Engineer: The target is a DUF2187 domain-containing protein from Enterococcus. Its site combines a stretch near the N-terminus, a strand, a helix tyrosine and the C-terminal tail. The binder is an antibody Fv, numbered sequentially along each chain.

Target sequence: MKKEIILGQKYEVKPERFHRNMVGTAEKITNGGIIFRVESCELCDRETADAHNREITADYADVKQMVGETYFFS

Starting design: VH: QITLKESGPTLVKPTQTLTLTCTFSGFSLSEIDVGVSWIRQPPGKALEWLALIFSADHKRNNPSLKSRLTVTKDTSKNQVVLTMTNMDPVDTATYYCARMSQITLTFYWGQGTLVTVSS VL: DIQMTQSPSSLSTSVGDRVTITCRASQGVNNDVAWYQQKPGKAPKLLIYEASKLESGVASRFSGSGSGTDFTFTISSLQPEDVATYFCQQSKLALITFGQGTKLEIK

Co-folded model of the target and the binder:
Amino acid sequence: MKKEIILGQKYEVKPERFHRNMVGTAEKITNGGIIFRVESCELCDRETADAHNREITADYADVKQMVGETYFFS
Amino acid sequence: QITLKESGPTLVKPTQTLTLTCTFSGFSLSEIDVGVSWIRQPPGKALEWLALIFSADHKRNNPSLKSRLTVTKDTSKNQVVLTMTNMDPVDTATYYCARMSQITLTFYWGQGTLVTVSS
Amino acid sequence: DIQMTQSPSSLSTSVGDRVTITCRASQGVNNDVAWYQQKPGKAPKLLIYEASKLESGVASRFSGSGSGTDFTFTISSLQPEDVATYFCQQSKLALITFGQGTKLEIK
């Protein structure tokens, strides 16, 4: 049903306000969804990303897949 | 009502491997947005986070101890196991397991178990 | 990794006094700070989460404030049962560090 979201991991996400998928880092899980830091997005979505200070909230259903490798952080 | 209980040896000799089991109830690691953490506290000293394990085999280890720590889980038994190699007297501490919420970023703690490392 | 520097390391004061304890993060942690009370021989008990939110069942004399790097924990009127060690926790991106703790005593 819901995907498990791990804070600090990067995900491919299609936010409702975006035209295309983006890559974001999961920064916080809230009742309103998951806040992602936009790492990269398509040019058609750049203005929207910048308007939200490159942070965007998405629902669990908007998260497509984890990208990159899971690591220790230090 | 959430409970966690640490079990394992209370006395370990230097160089031996410590194995501790956390048995918990009131939640499951099949649930999203929760994890189980190991945290230790040497007598009279600060708490030190050791490791964190989530539902899908995602793990985080304290980088200062990374090669010494292994954390595994058995979701069906509501258990998490910490293995720590090459124990030394400086590793004498109370070891806690705790439920972590990724939503509030807080811990709910077990009672802890004192592990003494001496000859 | 993010260091949490807590002060003072110990504090002795009187029943009814206002107690203030601070934590400073070595880099920004937003509001991802919690405060715990730990009595001797006991597990830590959560008091404050998200820098300023009071945990359910916790007395209203406890409060927290701050964001970014500077965080403050306050007991508005010290009670005898508040003798304990208090410490902060940061958890940005699910990476955990704790403050060194403040031992609180009643003189």

Analyst: All structures and binding effects here are computed estimates, untested by experiment. Each mutant is made from and compared with the best design so far, the parent.

Engineer: Heavy I32, in CDR-H1, rests against target K2, E4 and Y60. Does I32V gain or lose affinity?

Analyst: Neither, as predicted, so the parent stays. Valine keeps target K2 and E4 but no longer reaches Y60, which suggests that this one contact is dispensable.

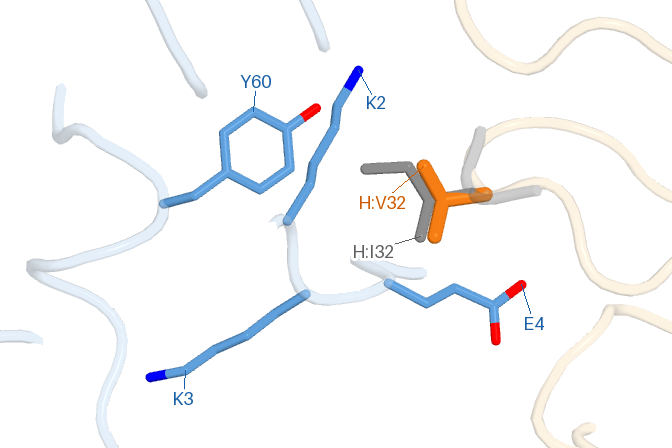
Heavy I32V beside target K2, E4 and Y60, with the old side chain gray, the new one orange and target residues blue. These views use one predicted model apiece and draw its polar contacts as dashes; the text counts only contacts that most of the models share.

Engineer: Heavy F54 lies against target I6, heavy I103 meets target I29, and heavy N61 has no steady contact. Does heavy F54W/N61W/I103L improve binding?

Analyst: No, predicted binding is on a par, and none is kept. Leucine preserves the contact with target I29, heavy W54 only grazes I6, and heavy W61 finds no partner. Two backbone hydrogen bonds to target E4 disappear while heavy S55 forms another bond to it, so the effects may offset.

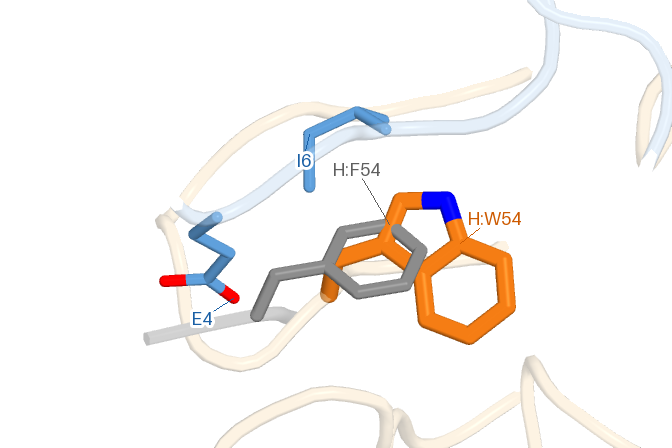
Heavy F54W beside target E4 and I6.

Engineer: Heavy Q102, in CDR-H3, hydrogen-bonds to the backbone of target I5 and L7 and touches L7 and I29. Would you expect Q102M to destabilise the complex?

Analyst: Yes, it is predicted to be less stable, with no reliable placement of the binder. Methionine is similar in length but lacks the amide, so losing those hydrogen bonds is the likely cost.

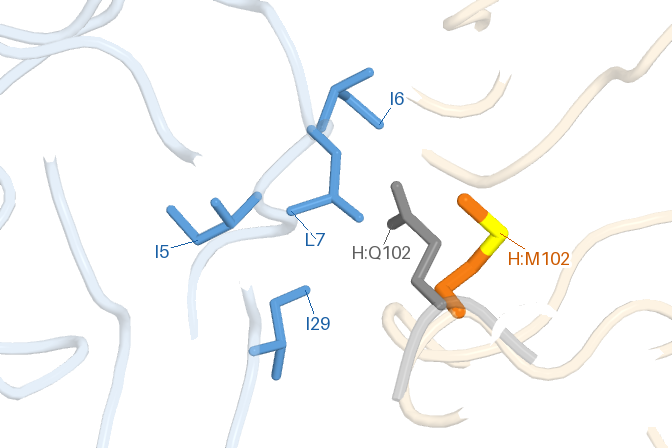
Heavy Q102M overlaid on the parent's pose, with target I5, L7 and I29.

Engineer: Light A94, in CDR-L3, just brushes target L7. Is it true, as my colleague thinks, that A94D binds more poorly?

Analyst: Yes, the prediction agrees with your colleague. The new contacts are uncertain, but a carboxylate beside leucine may give up water without gaining a polar partner.

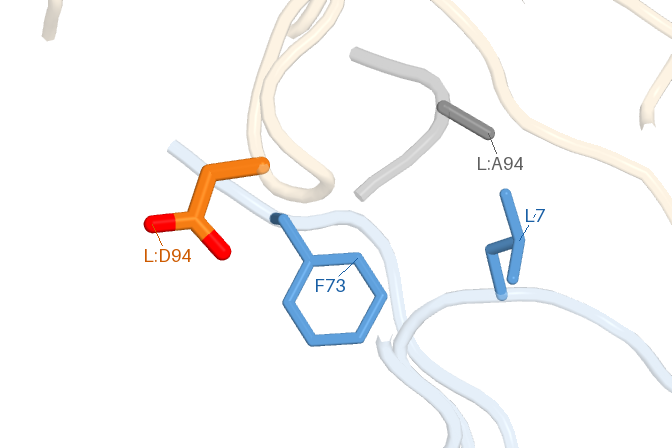
Light A94D overlaid on the parent's pose, with target L7 and F73.

Engineer: Heavy R60, in CDR-H2, hydrogen-bonds to the backbone of target L7 and leans on F73. Does R60Y gain or lose affinity?

Analyst: It loses predicted affinity, and no dependable arrangement emerges. A rigid tyrosine probably cannot reach the backbone as arginine's flexible side chain does.

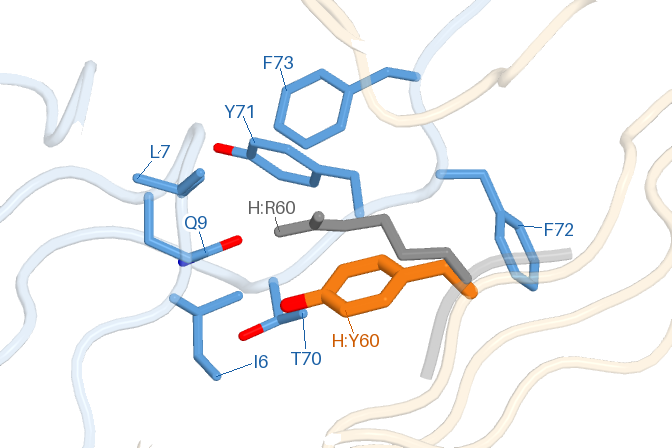
Heavy R60Y overlaid on the parent's pose, with target L7, Y71 and F73.

Engineer: Heavy S55, also in CDR-H2, bonds through its backbone to target E4. Does S55K improve binding?

Analyst: Yes, predicted binding improves, and this becomes the parent. Lysine keeps the backbone bond and adds packing against target E4, although heavy R60 leaves target F73. A positive charge plausibly suits the glutamate, but no salt bridge appears.

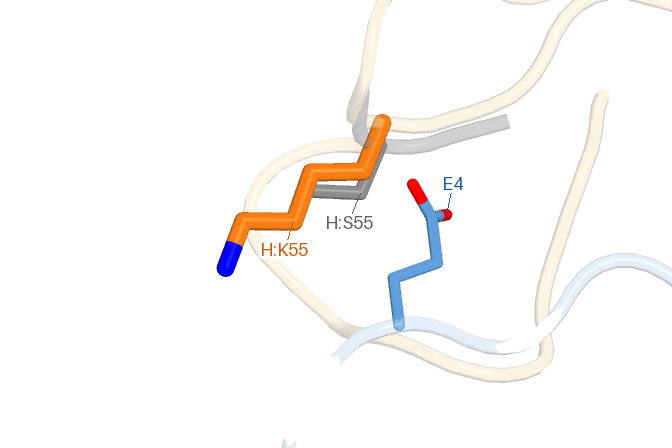
Heavy S55K beside target E4.

Engineer: Heavy H58, in the same loop, sits against target I6 and M66. Would H58F destabilise the complex?

Analyst: Yes, predicted stability falls sharply, with no trustworthy geometry to explain it. Histidine's smaller, polar ring may fit this parent better.

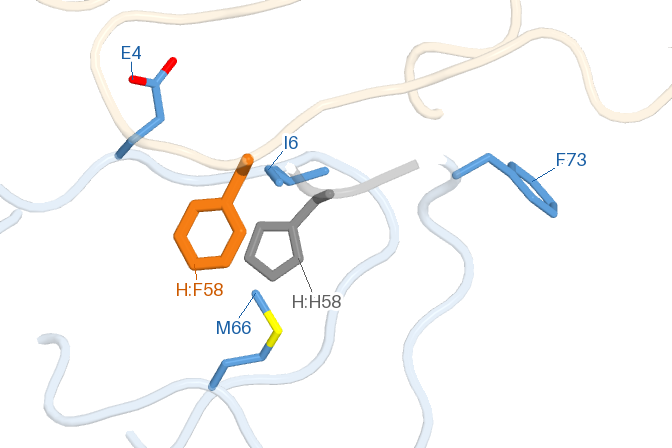
Heavy H58F beside target I6, M66 and F73.

Engineer: Heavy K55 holds target E4. In CDR-L3, light L93 contacts target G8 and E27, and light L95 contacts target Y71. Is my colleague right that heavy K55S with light L93G/L95P binds more poorly?

Analyst: Yes, far more poorly in the prediction, and its placement is unresolved. It undoes the lysine gain and removes two leucines, while glycine and proline could reshape the loop. Their shares of the loss cannot be separated.

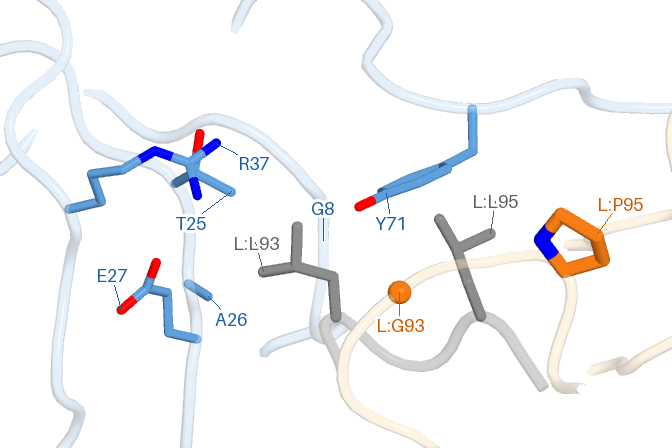
Light L93G/L95P overlaid on the parent's pose, with target G8, E27 and Y71.

Engineer: Light D32, in CDR-L1, forms a salt bridge with target K28. Does D32K gain or lose affinity?

Analyst: It loses a great deal of predicted affinity and has no convincing docked position. Replacing an attractive pair with two neighbouring positive charges is the likely cause.

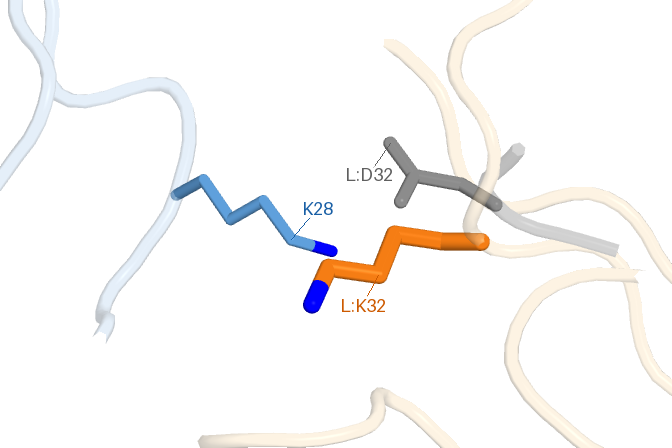
Light D32K overlaid on the parent's pose, with target K28.

Engineer: Heavy I103, in CDR-H3, rests on target I29. Does I103W improve binding?

Analyst: No, predicted binding declines steeply, leaving the contacts uncertain. Leucine is tolerated here alongside other substitutions, so tryptophan's bulk is probably the difficulty.

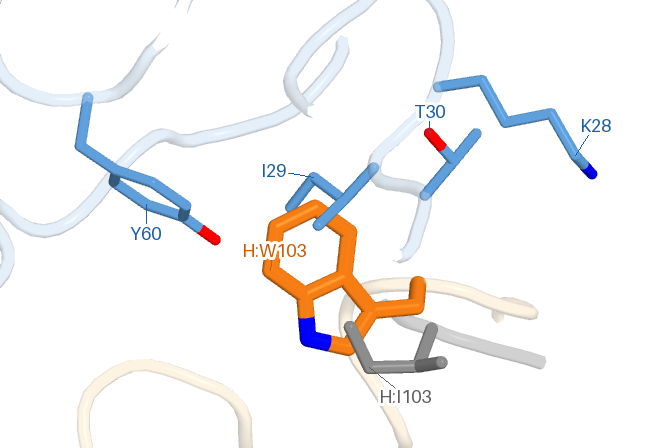
Heavy I103W overlaid on the parent's pose, with target K28, I29 and T30.

Engineer: Heavy D33 hydrogen-bonds to target Y60. Heavy R60 and Q102 bond to the target backbone, with the arginine now also touching target Y71. Would heavy D33F/R60W/Q102V destabilise the complex?

Analyst: Yes, it is predicted to be much less stable, without a clear binding mode. Three hydrogen-bonding side chains become largely hydrophobic ones, which probably strips away polar anchors, though none can be singled out.

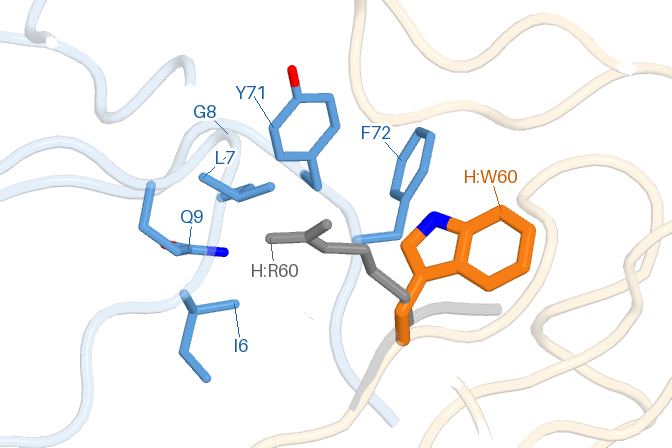
Heavy R60W overlaid on the parent's pose, with target L7, G8 and Y71.

Engineer: Take heavy D33 alone, in CDR-H1, with its bond to target Y60. Does D33N bind more poorly, as my colleague thinks?

Analyst: No, it is predicted to bind more strongly and becomes the parent. Asparagine lies against target I29, and the bond to Y60 is absent in this model. A neutral amide may be easier to bury beside isoleucine than a charged carboxylate of the same size.

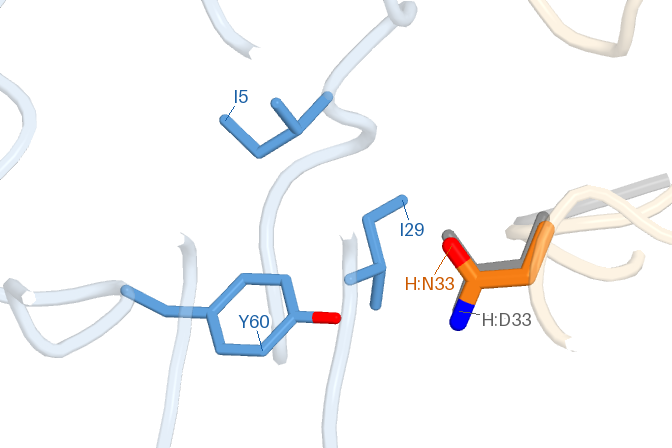
Heavy D33N beside target I5, I29 and Y60.

Engineer: Heavy I32 touches target K2, E4 and Y60, heavy N33 touches target I29, and heavy K55 holds target E4. Does heavy I32N/N33Y/K55S gain or lose affinity?

Analyst: It loses heavily in the prediction, and its orientation is uncertain. Lost hydrophobic packing, a bulky tyrosine and the missing lysine could each contribute.

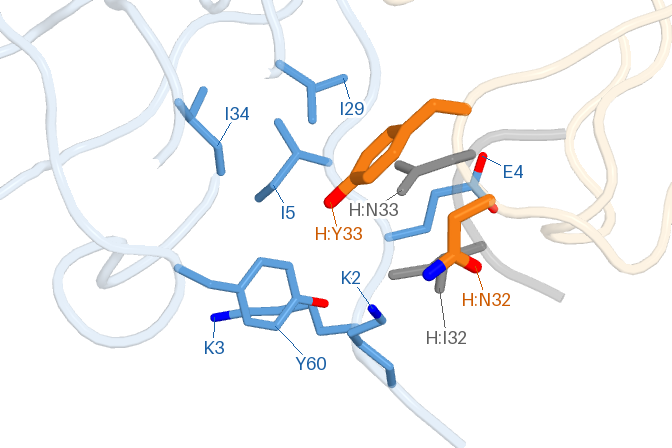
Heavy I32N/N33Y beside target K2, E4, I29 and Y60.

Engineer: Heavy M100, in CDR-H3, makes no lasting target contact. Does M100F improve binding?

Analyst: Yes, modelled binding improves, making this the parent. Phenylalanine has no steady contact either, so the interface contacts do not explain the gain. It might support the loop carrying heavy Q102 and I103.

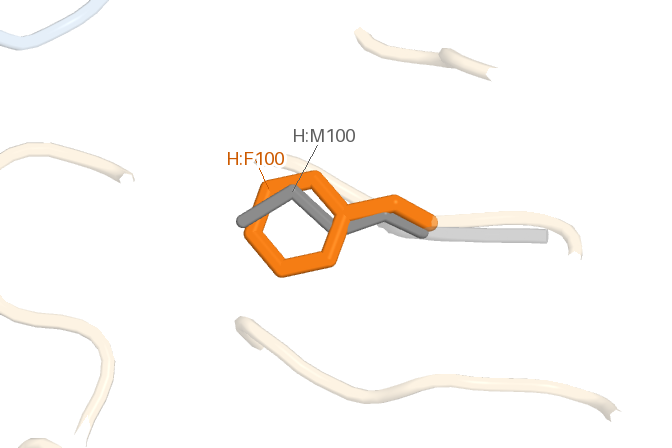
Heavy M100F, with no target residue close enough to draw.

Engineer: In this parent, light L95 has no consistent target contact. Would L95K destabilise the complex?

Analyst: No, predicted stability stays about the same, and the parent is retained. Lysine reaches target F72 while heavy H58 loses target M66, possibly an even trade.

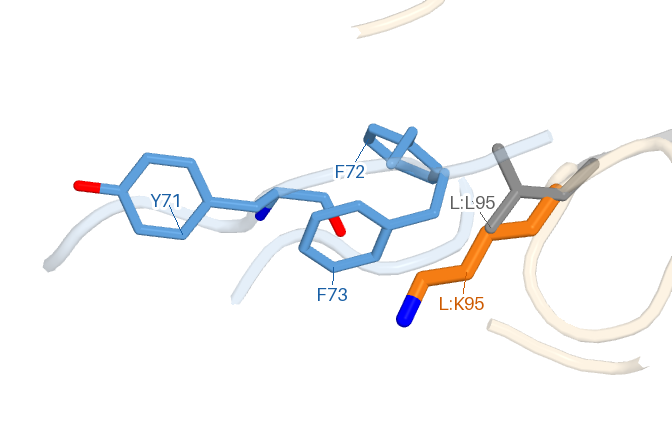
Light L95K beside target Y71, F72 and F73.

Engineer: Heavy I32 still meets target K2, E4 and Y60, heavy R60 bonds to the target L7 backbone, and heavy I103 meets target I29. Is my colleague right that heavy I32L/R60N/I103W binds more poorly?

Analyst: Yes, predicted binding is far weaker, and the binder shifts. Leucine misses target Y60, asparagine touches target F72 instead of bonding to L7, and tryptophan covers target I29 and T30 while heavy Q102 loses I29. Crowding and a lost anchor would fit the earlier single substitutions, but nothing is isolated here.

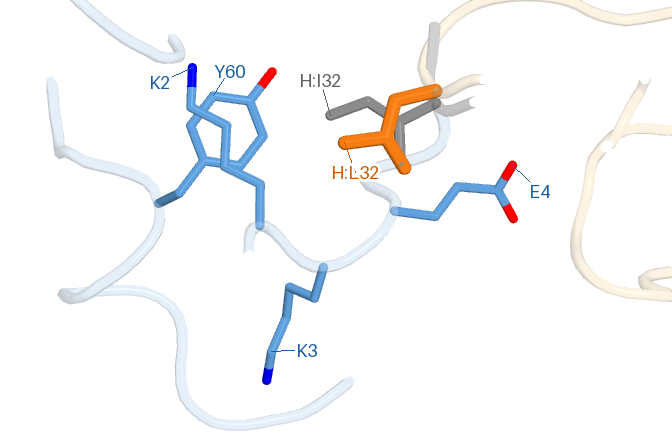
Heavy I32L beside target K2, E4 and Y60.

Engineer: Heavy H58 contacts target I6 and M66, while heavy F107 in CDR-H3 and light S91 in CDR-L3 have no steady target partner. Does heavy H58F/F107L with light S91A gain or lose affinity?

Analyst: It gains predicted affinity and becomes the parent. Heavy F58 keeps target I6 and exchanges M66 for Q9, T70 and Y71, while the other two still make no steady contact. H58F alone fares far worse in an earlier parent, so context seems decisive. Its companions, or the intervening heavy D33N/M100F, may help accommodate the ring.

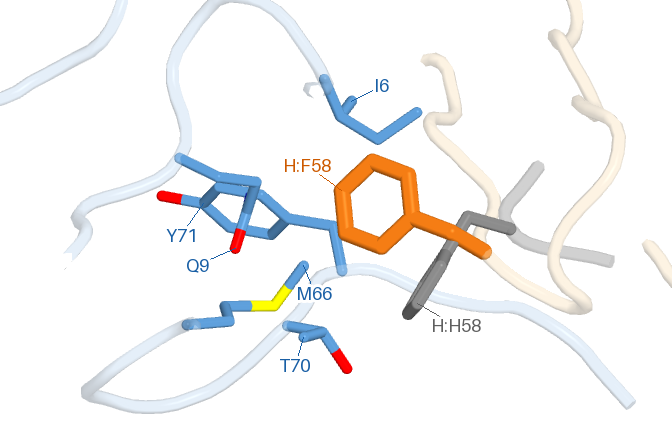
Heavy H58F beside target I6, Q9, M66, T70 and Y71.

Engineer: Which design is best overall?

Analyst: That last mutant, which carries heavy D33N/S55K/H58F/M100F/F107L and light S91A. It is predicted to bind far better than the start, with a confidently modelled interface.

Final design: VH: QITLKESGPTLVKPTQTLTLTCTFSGFSLSEINVGVSWIRQPPGKALEWLALIFKADFKRNNPSLKSRLTVTKDTSKNQVVLTMTNMDPVDTATYYCARFSQITLTLYWGQGTLVTVSS VL: DIQMTQSPSSLSTSVGDRVTITCRASQGVNNDVAWYQQKPGKAPKLLIYEASKLESGVASRFSGSGSGTDFTFTISSLQPEDVATYFCQQAKLALITFGQGTKLEIK

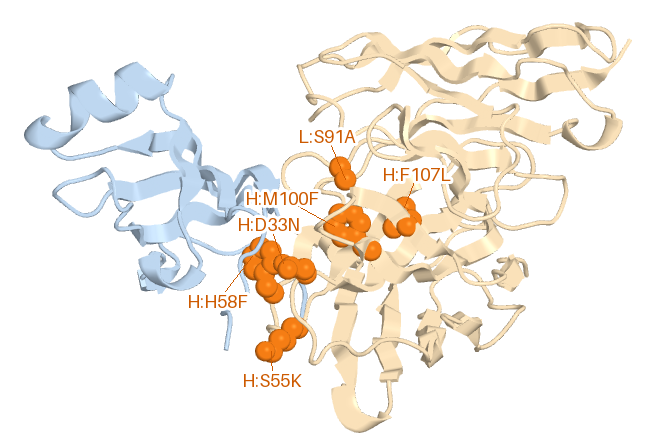
The whole final complex, with the target pale blue, the binder pale orange and side chains that differ from the start as orange spheres.

Engineer: What does this target want from a binder?

Analyst: The predictions favor long hydrogen-bonding side chains, heavy R60 and Q102, against the target backbone around I5 and L7, and an acidic light D32 opposite target K28. Target E4 takes backbone bonds from heavy K55 and A56, with the lysine adding packing. Neutral heavy N33 is preferred to aspartate beside target I29, and in the final model it also bonds to target Y60.

Around these anchors, they favor hydrophobic packing: moderately sized aliphatic residues at heavy 32 and 103, heavy F54 on target I6, and light L93 on target G8 and E27. Heavy F58 extends toward the target's tail, but is favored only in its final context. There, heavy K59, N61 and K66 also meet target F73, and heavy T70 meets target S74, though those contacts are not tested separately. Away from the target, phenylalanine is preferred to methionine at heavy 100.

The predictions argue against replacing the backbone-bonding side chains, a positive charge at light 32, aspartate at light 94 and tryptophan at heavy 103.